# Minibinder design against a DUF2141 domain-containing protein

The target was a DUF2141 domain-containing protein from Bacteroidota.

Target sequence: MSIKILGIKEVKGIIQVGIYNEKDAFPKKGREYRVEYFMVTSKETTVTIENLAHDEYSIALYHDLNSDGECNLNFISIPKEPYGFSNNVKPVLSAPSFERTKFALNSNRTIQIKLID

Starting binder sequence: DKEREARFKKLREPFEEKLKDPDFDPEDEGQVEWFVWLNPGFINNAEEYDEAEKEAKAMAKEEAARRRQ

Predicted complex (target, then binder):
């Protein structure tokens, strides 16, 4: 599957994509089913996630602006960075739910996620 | 250790300030959980995230009790 990431303001750092397949894990940092890291090389960024089984997933992603283009697997602490969720759910007072953010992966598809701050 | 404690302090101090906000509801666990998600500090793993959430919920519970007095 692919993710077209909208609303990138600065061409630097890394997009961290958290993929969840369990209600109680979403959106807790460190409880991802899979984590993928992509360097930001353009304001128009599409990333590809390979080898996902057919299932229901939710995605939480964020833009780590302080990464110098290096993929640091232990660098997960990012205050006030832009973030986005699948189905473009916008949180107001509380975290988005797995149910509102989930989508079915039944074939190869492209989804769009817009970063918000 | 001291490094780990310094990382948790980066969450604790802003949350102490948030608990002073009258519009923040310390009895709403969803608001507490969302604050932790937005302000993780240098939390490096799932166990530390769970500990940070547990600590924030304990602090919120103490504040809720204080508000009832």
């Amino acid at each position: 599957m692919s993710i077209k990431i909208l609303g990138i303001k600065e061409v630097k750092g890394i997009i961290q994509v958290g993929i969840y397949n369990e209600k109680d894990a979403f959106p807790k940092k460190g409880r991802e089913y899979r984590v993928e890291y992509f360097m930001v090389t353009s304001k128009e960024t599409t990333v590809t996630i390979e080898n996902l089984a057919h299932d229901e997933y939710s995605i939480a992603l964020y833009h780590d602006l302080n990464s110098d283009g290096e993929c640091n697997l232990n660098f997960i602490s990012i205050p006030k960075e832009p973030y986005g969720f699948s189905n473009n759910v916008k949180p107001v007072l509380s975290a988005p739910s797995f149910e509102r953010t989930k989508f079915a992966l039944n074939s190869n598809r492209t989804i769009q996620i817009k970063l918000i701050d | 250790d001291k490094e780990r404690e310094a990382r948790f302090k980066k969450l604790r101090e802003p949350f102490e300030e948030k608990l002073k906000d009258p519009d923040f509801d310390p009895e709403d666990e969803g608001q507490v959980e969302w604050f932790v998600w937005l302000n993780p500090g240098f939390i490096n793993n799932a166990e530390e995230y769970d500990e940070a959430e547990k600590e924030a919920k304990a602090m919120a519970k103490e504040e809720a009790a204080r508000r009832r007095q």

Every structure and binding outcome described here was computed, not measured.

## The central helix and its flanks

The first mutant carried A46E, in the binder's third helix, where alanine had rested against target G30 and R31. It was predicted to weaken binding and was dropped. No reliable bound structure emerged. Glutamate might have paired with R31, but this spot probably had too little room for it.

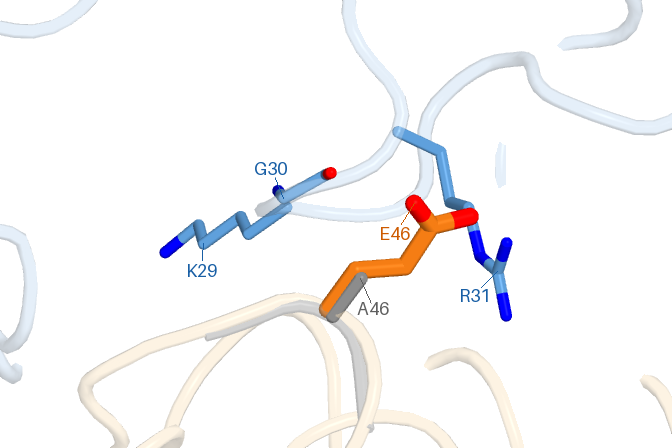
A46E overlaid on the earlier pose near target K29, G30 and R31, with the old side chain gray, the new one orange and target residues blue. Only one of the repeated predictions is pictured each time, with dashes for its possible hydrogen bonds; the text counts only contacts that most of the models share.

W37M and I43V came together. Binder W37, in the central second helix, had hydrogen-bonded to the backbone of target P27, lain against P27, K29, Y83 and F85, and bonded to K29 through its own backbone. Loop residue I43 had only grazed target I76 and S77. The pair was predicted to be severely damaging and was discarded. The binder had no dependable placement. Losing the large tryptophan ring was the likelier cause, although the substitutions were not separated.

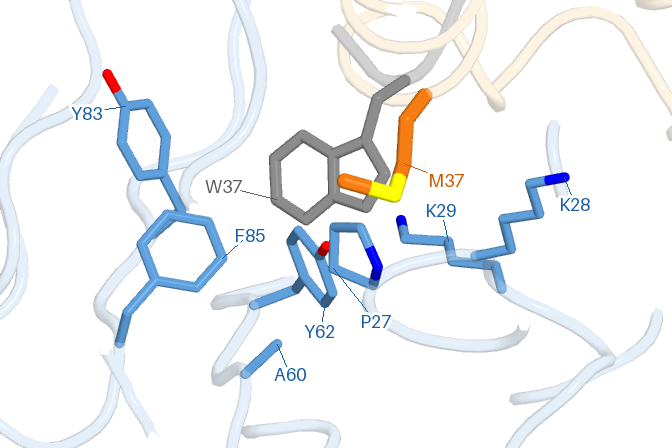
W37M beside target P27, K29, Y83 and F85.

The next mutant combined E3Y, at a first-helix position with no stable target contact, and G41R, at a second-helix glycine that had brushed target S77 and I78. Together they were predicted to strengthen binding, and both entered the running best. Neither new side chain held a steady contact. Instead the binder shifted, bringing its P40 against target E81 and its I43 against target Y62, while its W34 left target P96. The repositioning may explain the gain, but neither substitution could be credited alone.

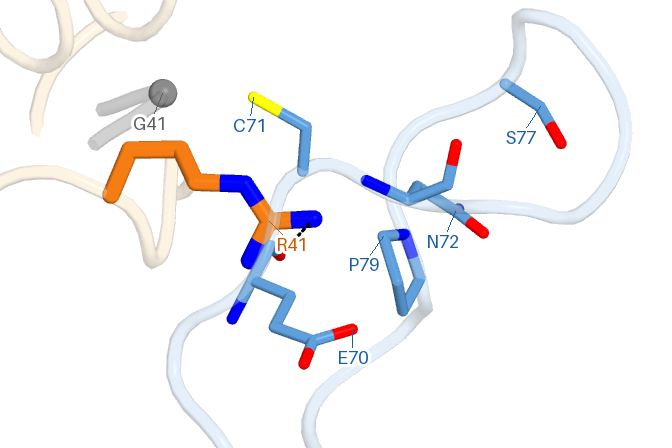
G41R with target E70, C71, N72, S77 and P79.

W37D put a small, charged residue in place of the binder tryptophan that lay among target P27, K29, Y83 and F85. Binding was predicted to weaken sharply, and the running best stood. No trustworthy complex was found. Aspartate probably left the largely nonpolar site unfilled and brought a charge that was costly to bury.

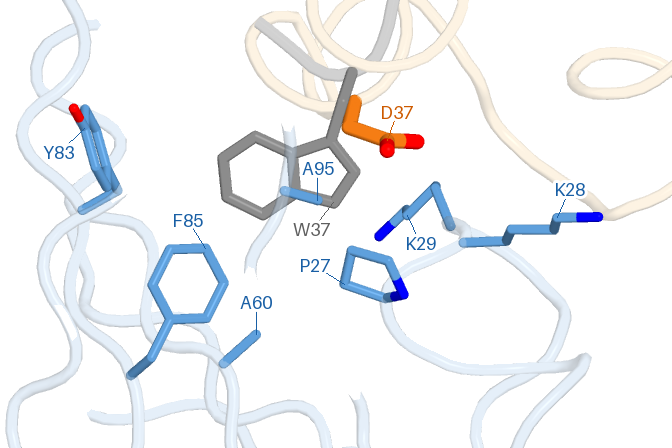
W37D among target P27, K29, Y83 and F85.

W37Y exchanged the same tryptophan, with its bond to the target P27 backbone, for another aromatic residue. This was also predicted to be highly damaging and was rejected. Again the binding mode was uncertain. Since methionine, aspartate and tyrosine all appeared in much poorer mutants, the site seemed to need tryptophan's particular combination of a broad ring and a well-placed NH donor.

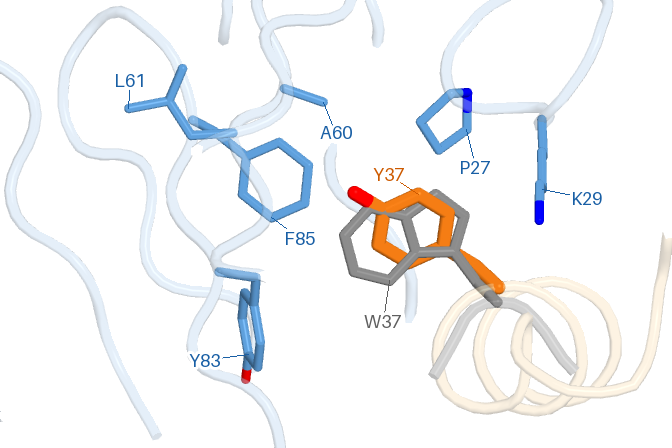
W37Y near target P27, K29, Y83 and F85.

## Contacts around target K28 and L93

E53M replaced a third-helix glutamate that had formed a salt bridge with target K28. The prediction was for weaker binding, so glutamate stayed. Methionine found no lasting partner, and binder I43 lost touch with target K29. A neutral side chain apparently could not make up for the charge pair.

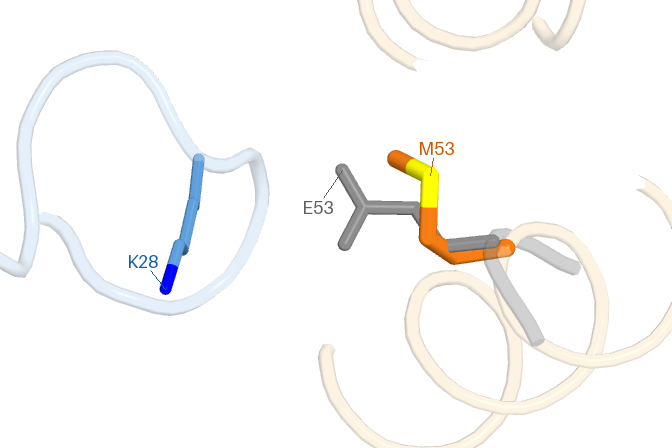
E53M and target K28.

Q31E added a negative charge where the binder's second helix leaned on target L93. It was predicted to be damaging and was not kept. Glutamate still touched L93, but the binder moved. Its K10 gained packing and a backbone hydrogen bond at target L73, and its R41 paired with target E81, while P40 lost target E81 and I43 lost target K29 and Y62. Charge beside a leucine may have been unfavorable, and the new contacts evidently did not compensate.

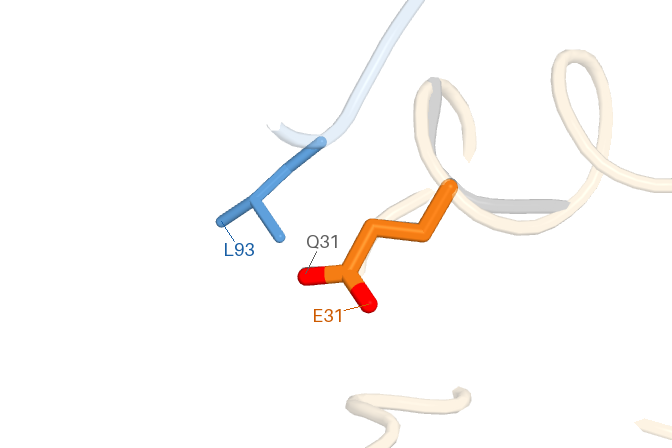
Q31E next to target L93.

Q31N shortened that same L93 contact residue and was paired with Y49L, at a third-helix tyrosine that had lain along target K28 and K29. This mutant was predicted to weaken binding greatly and was set aside. It gave no credible docked structure. Both side chains became smaller and may have fallen short of their partners, but their separate effects were unknown.

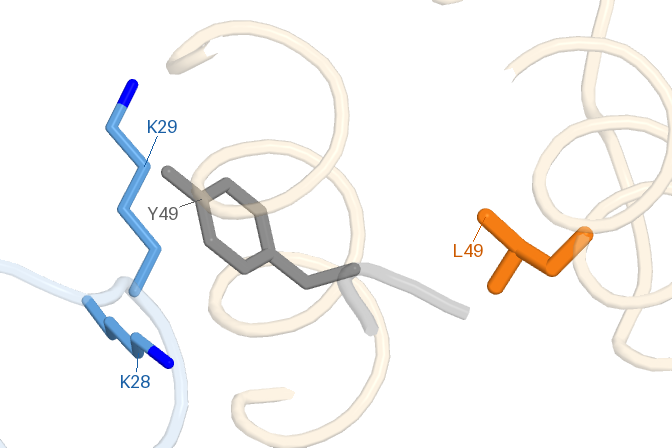
Y49L superimposed on the earlier pose beside target K28 and K29.

## The first helix and the pairing with target R31

P14A changed a first-helix proline that had made no consistent target contact. The substitution was predicted to be advantageous and joined E3Y and G41R in the running best. Alanine made no stable contact either, but the binder settled differently. Its P40 left target E81 for Y62 and gained a backbone hydrogen bond to target K29, its F42 met target F75, and its W37 released K29. Proline disrupts helical hydrogen bonding, so alanine may have helped indirectly by regularizing the helix.

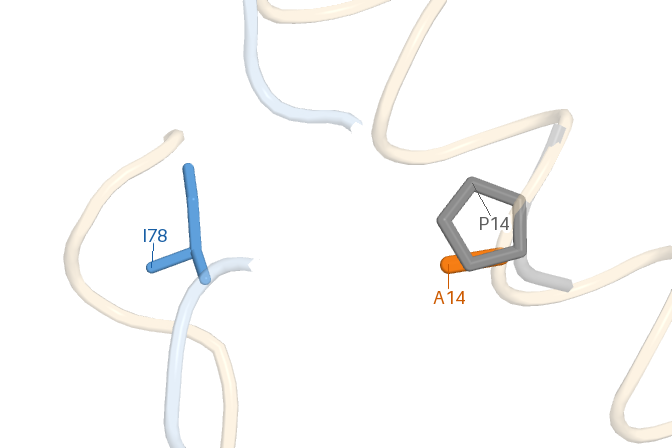
P14A and target I78.

A6V and D50G were tested as a pair. Binder A6 had lightly touched target L73, and D50, in the third helix, had formed a salt bridge with target R31. A large loss of binding was predicted, and neither substitution was retained. Neither new residue engaged the target steadily. Binder P40 and I43 lost their backbone hydrogen bonds to target K29, which returned to W37. The missing salt bridge and glycine's poor helix propensity were plausible causes, though valine may have contributed.

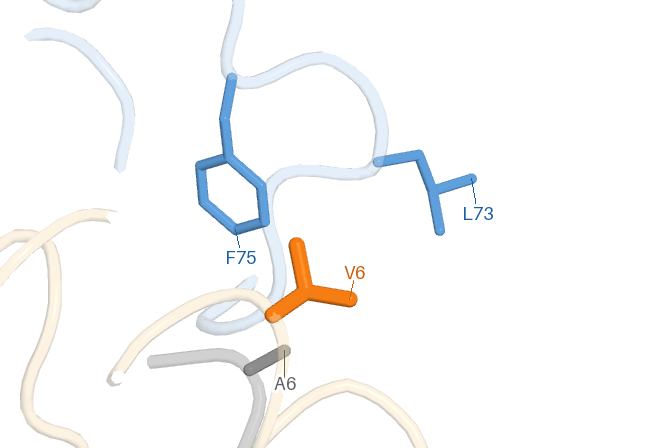
A6V near target L73 and F75.

Another mutant joined R7Q, at a first-helix arginine that had rested on target C71, with D50N, which neutralized the partner of target R31. It was predicted to be strongly damaging, leaving the running best unchanged. Both positions lost their contacts. Target K29 again passed from binder P40 and I43 to W37, and binder F42 left target F75. Asparagine's similar shape without the charge suggested that charge mattered, but R7Q confounded the comparison.

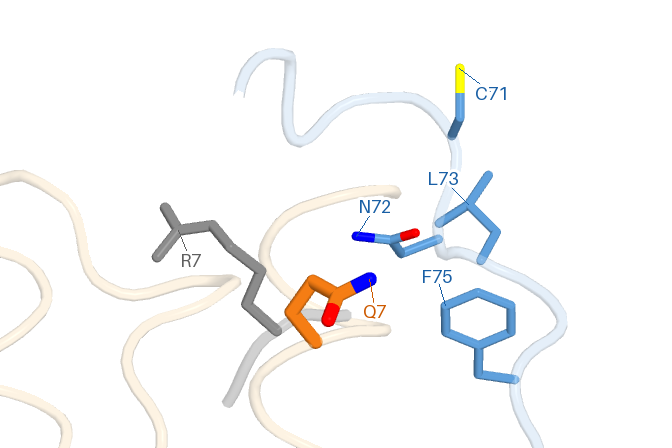
R7Q with target C71, N72, L73 and F75.

## Around target K29, R31 and Y62

P40Q altered the end of the binder's second helix, where proline had touched target Y62 and made a backbone hydrogen bond to target K29. It was predicted to strengthen binding substantially and became part of the running best. Glutamine kept both interactions, lay against K29 and added a hydrogen bond to target Q16. Binder W37 and R41 also came against Y62. The longer, polar side chain probably reached a partner that proline could not, while its neighbors closed around the tyrosine.

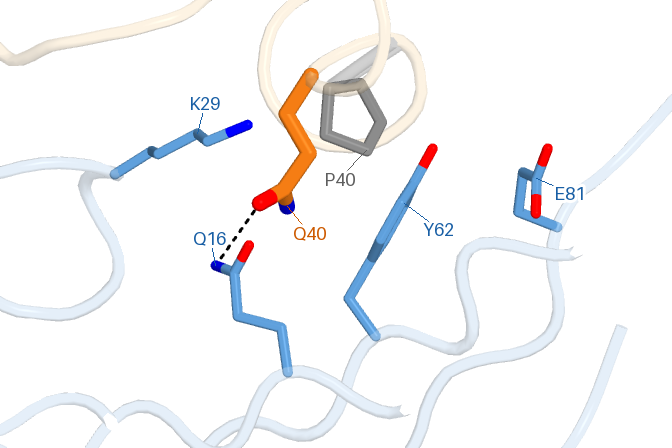
P40Q among target Q16, K29, Y62 and E81.

N45I placed a branched, nonpolar residue in the binder loop before the third helix, where asparagine had just skimmed target K29. Weaker binding was predicted, and asparagine remained. Isoleucine made no steady contact, binder Q40 lost its hydrogen bonds to target Q16 and K29, and binder R41 left target Y62. Asparagine may have supported the loop shape that positioned those residues.

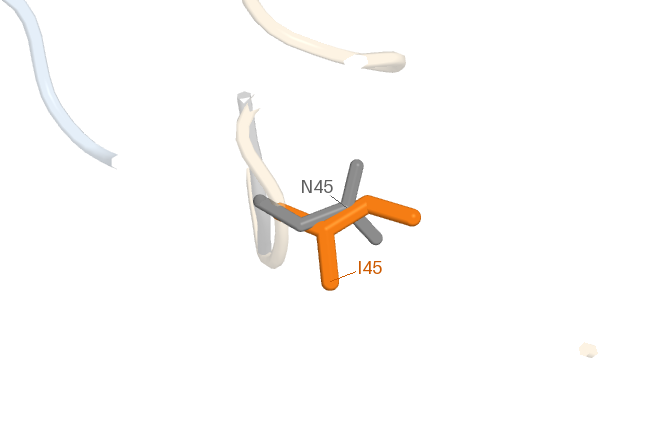
N45I, with no target residue near enough to be shown.

D50S changed only the binder aspartate paired with target R31. It was predicted to be damaging and was not adopted. Serine held no contact, binder A46 came away from R31, and binder R41 lost target Y62. This single substitution supported the inference that the salt bridge mattered. The larger losses with glycine and asparagine may also have reflected those residues' own properties or their companion substitutions.

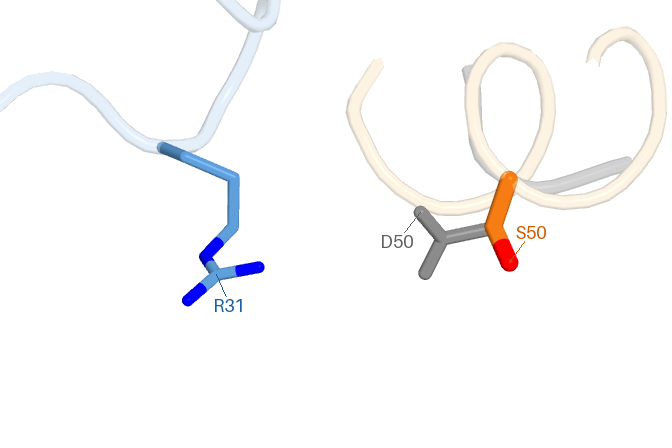
D50S and target R31.

## The edge at target L73

K10R replaced a first-helix lysine that had made only glancing contact with target N72, L73, N74 and F75. It was predicted to be tolerated, with no clear gain, so the running best kept lysine. Arginine hydrogen-bonded to the L73 backbone and lay against L73 and F75. The contacts did not explain the lack of benefit.

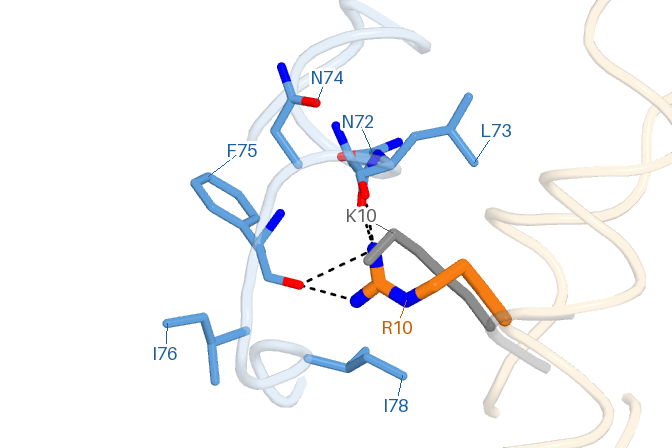
K10R alongside target N72, L73, N74 and F75.

A6L enlarged the binder alanine that had grazed target L73. Predicted binding was essentially unchanged, and the substitution was not carried forward. Leucine settled against L73, but binder R41 lost target Y62, so the two changes may have offset each other.

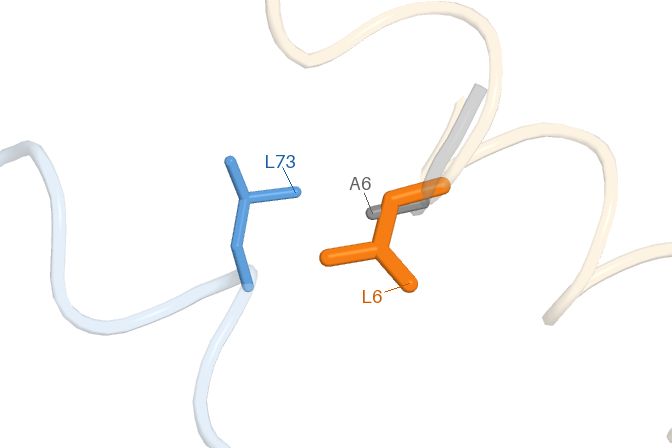
A6L beside target L73.

## The overall best design

The best design carried E3Y, P14A, P40Q and G41R. It was predicted to bind far more strongly than the starting binder, with a confidently modelled interface.

Final binder sequence: DKYREARFKKLREAFEEKLKDPDFDPEDEGQVEWFVWLNQRFINNAEEYDEAEKEAKAMAKEEAARRRQ

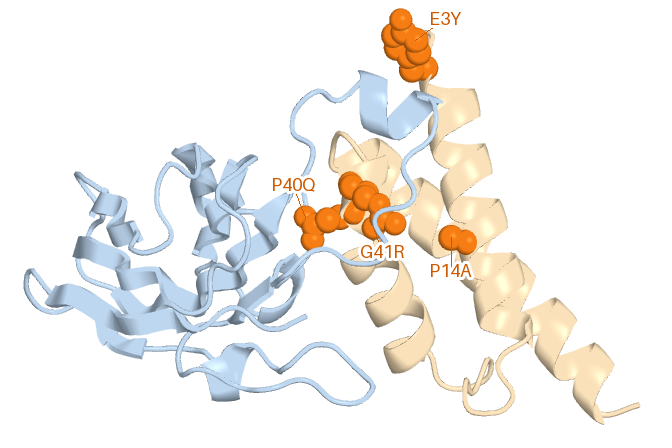
The final complex, with the target pale blue, the binder pale orange and side chains that differ from the start shown as orange spheres.

## What this target favors

The predictions favored an aromatic center, with binder W37 against target P27, Y62, Y83 and F85 and hydrogen-bonded to the P27 backbone. Binder W34 covered target Y83, F85, P91 and L93 through A95, and L38 adjoined Y83, though neither was varied. Glutamine was preferred to proline at binder position 40, where it reached target Q16 and joined R41 against target Y62. The backbones of Q40 and I43 held target K29, and R41 made a backbone hydrogen bond with Y62.

Around this center, the predictions favored acidic binder residues at 50 and 53 for target R31 and K28, small alanine at 46, asparagine at 45 and neutral glutamine at 31. Binder Y49, along target K28 and K29, and R7, finally against target L73, appeared worth keeping, although each was changed only in a pair. Alanine was preferred to proline at 14, while extra contact with target L73 from positions 6 or 10 brought no predicted gain. The changes to avoid were replacing W37, neutralizing D50 or E53, and placing glutamate at 31 or 46 or isoleucine at 45.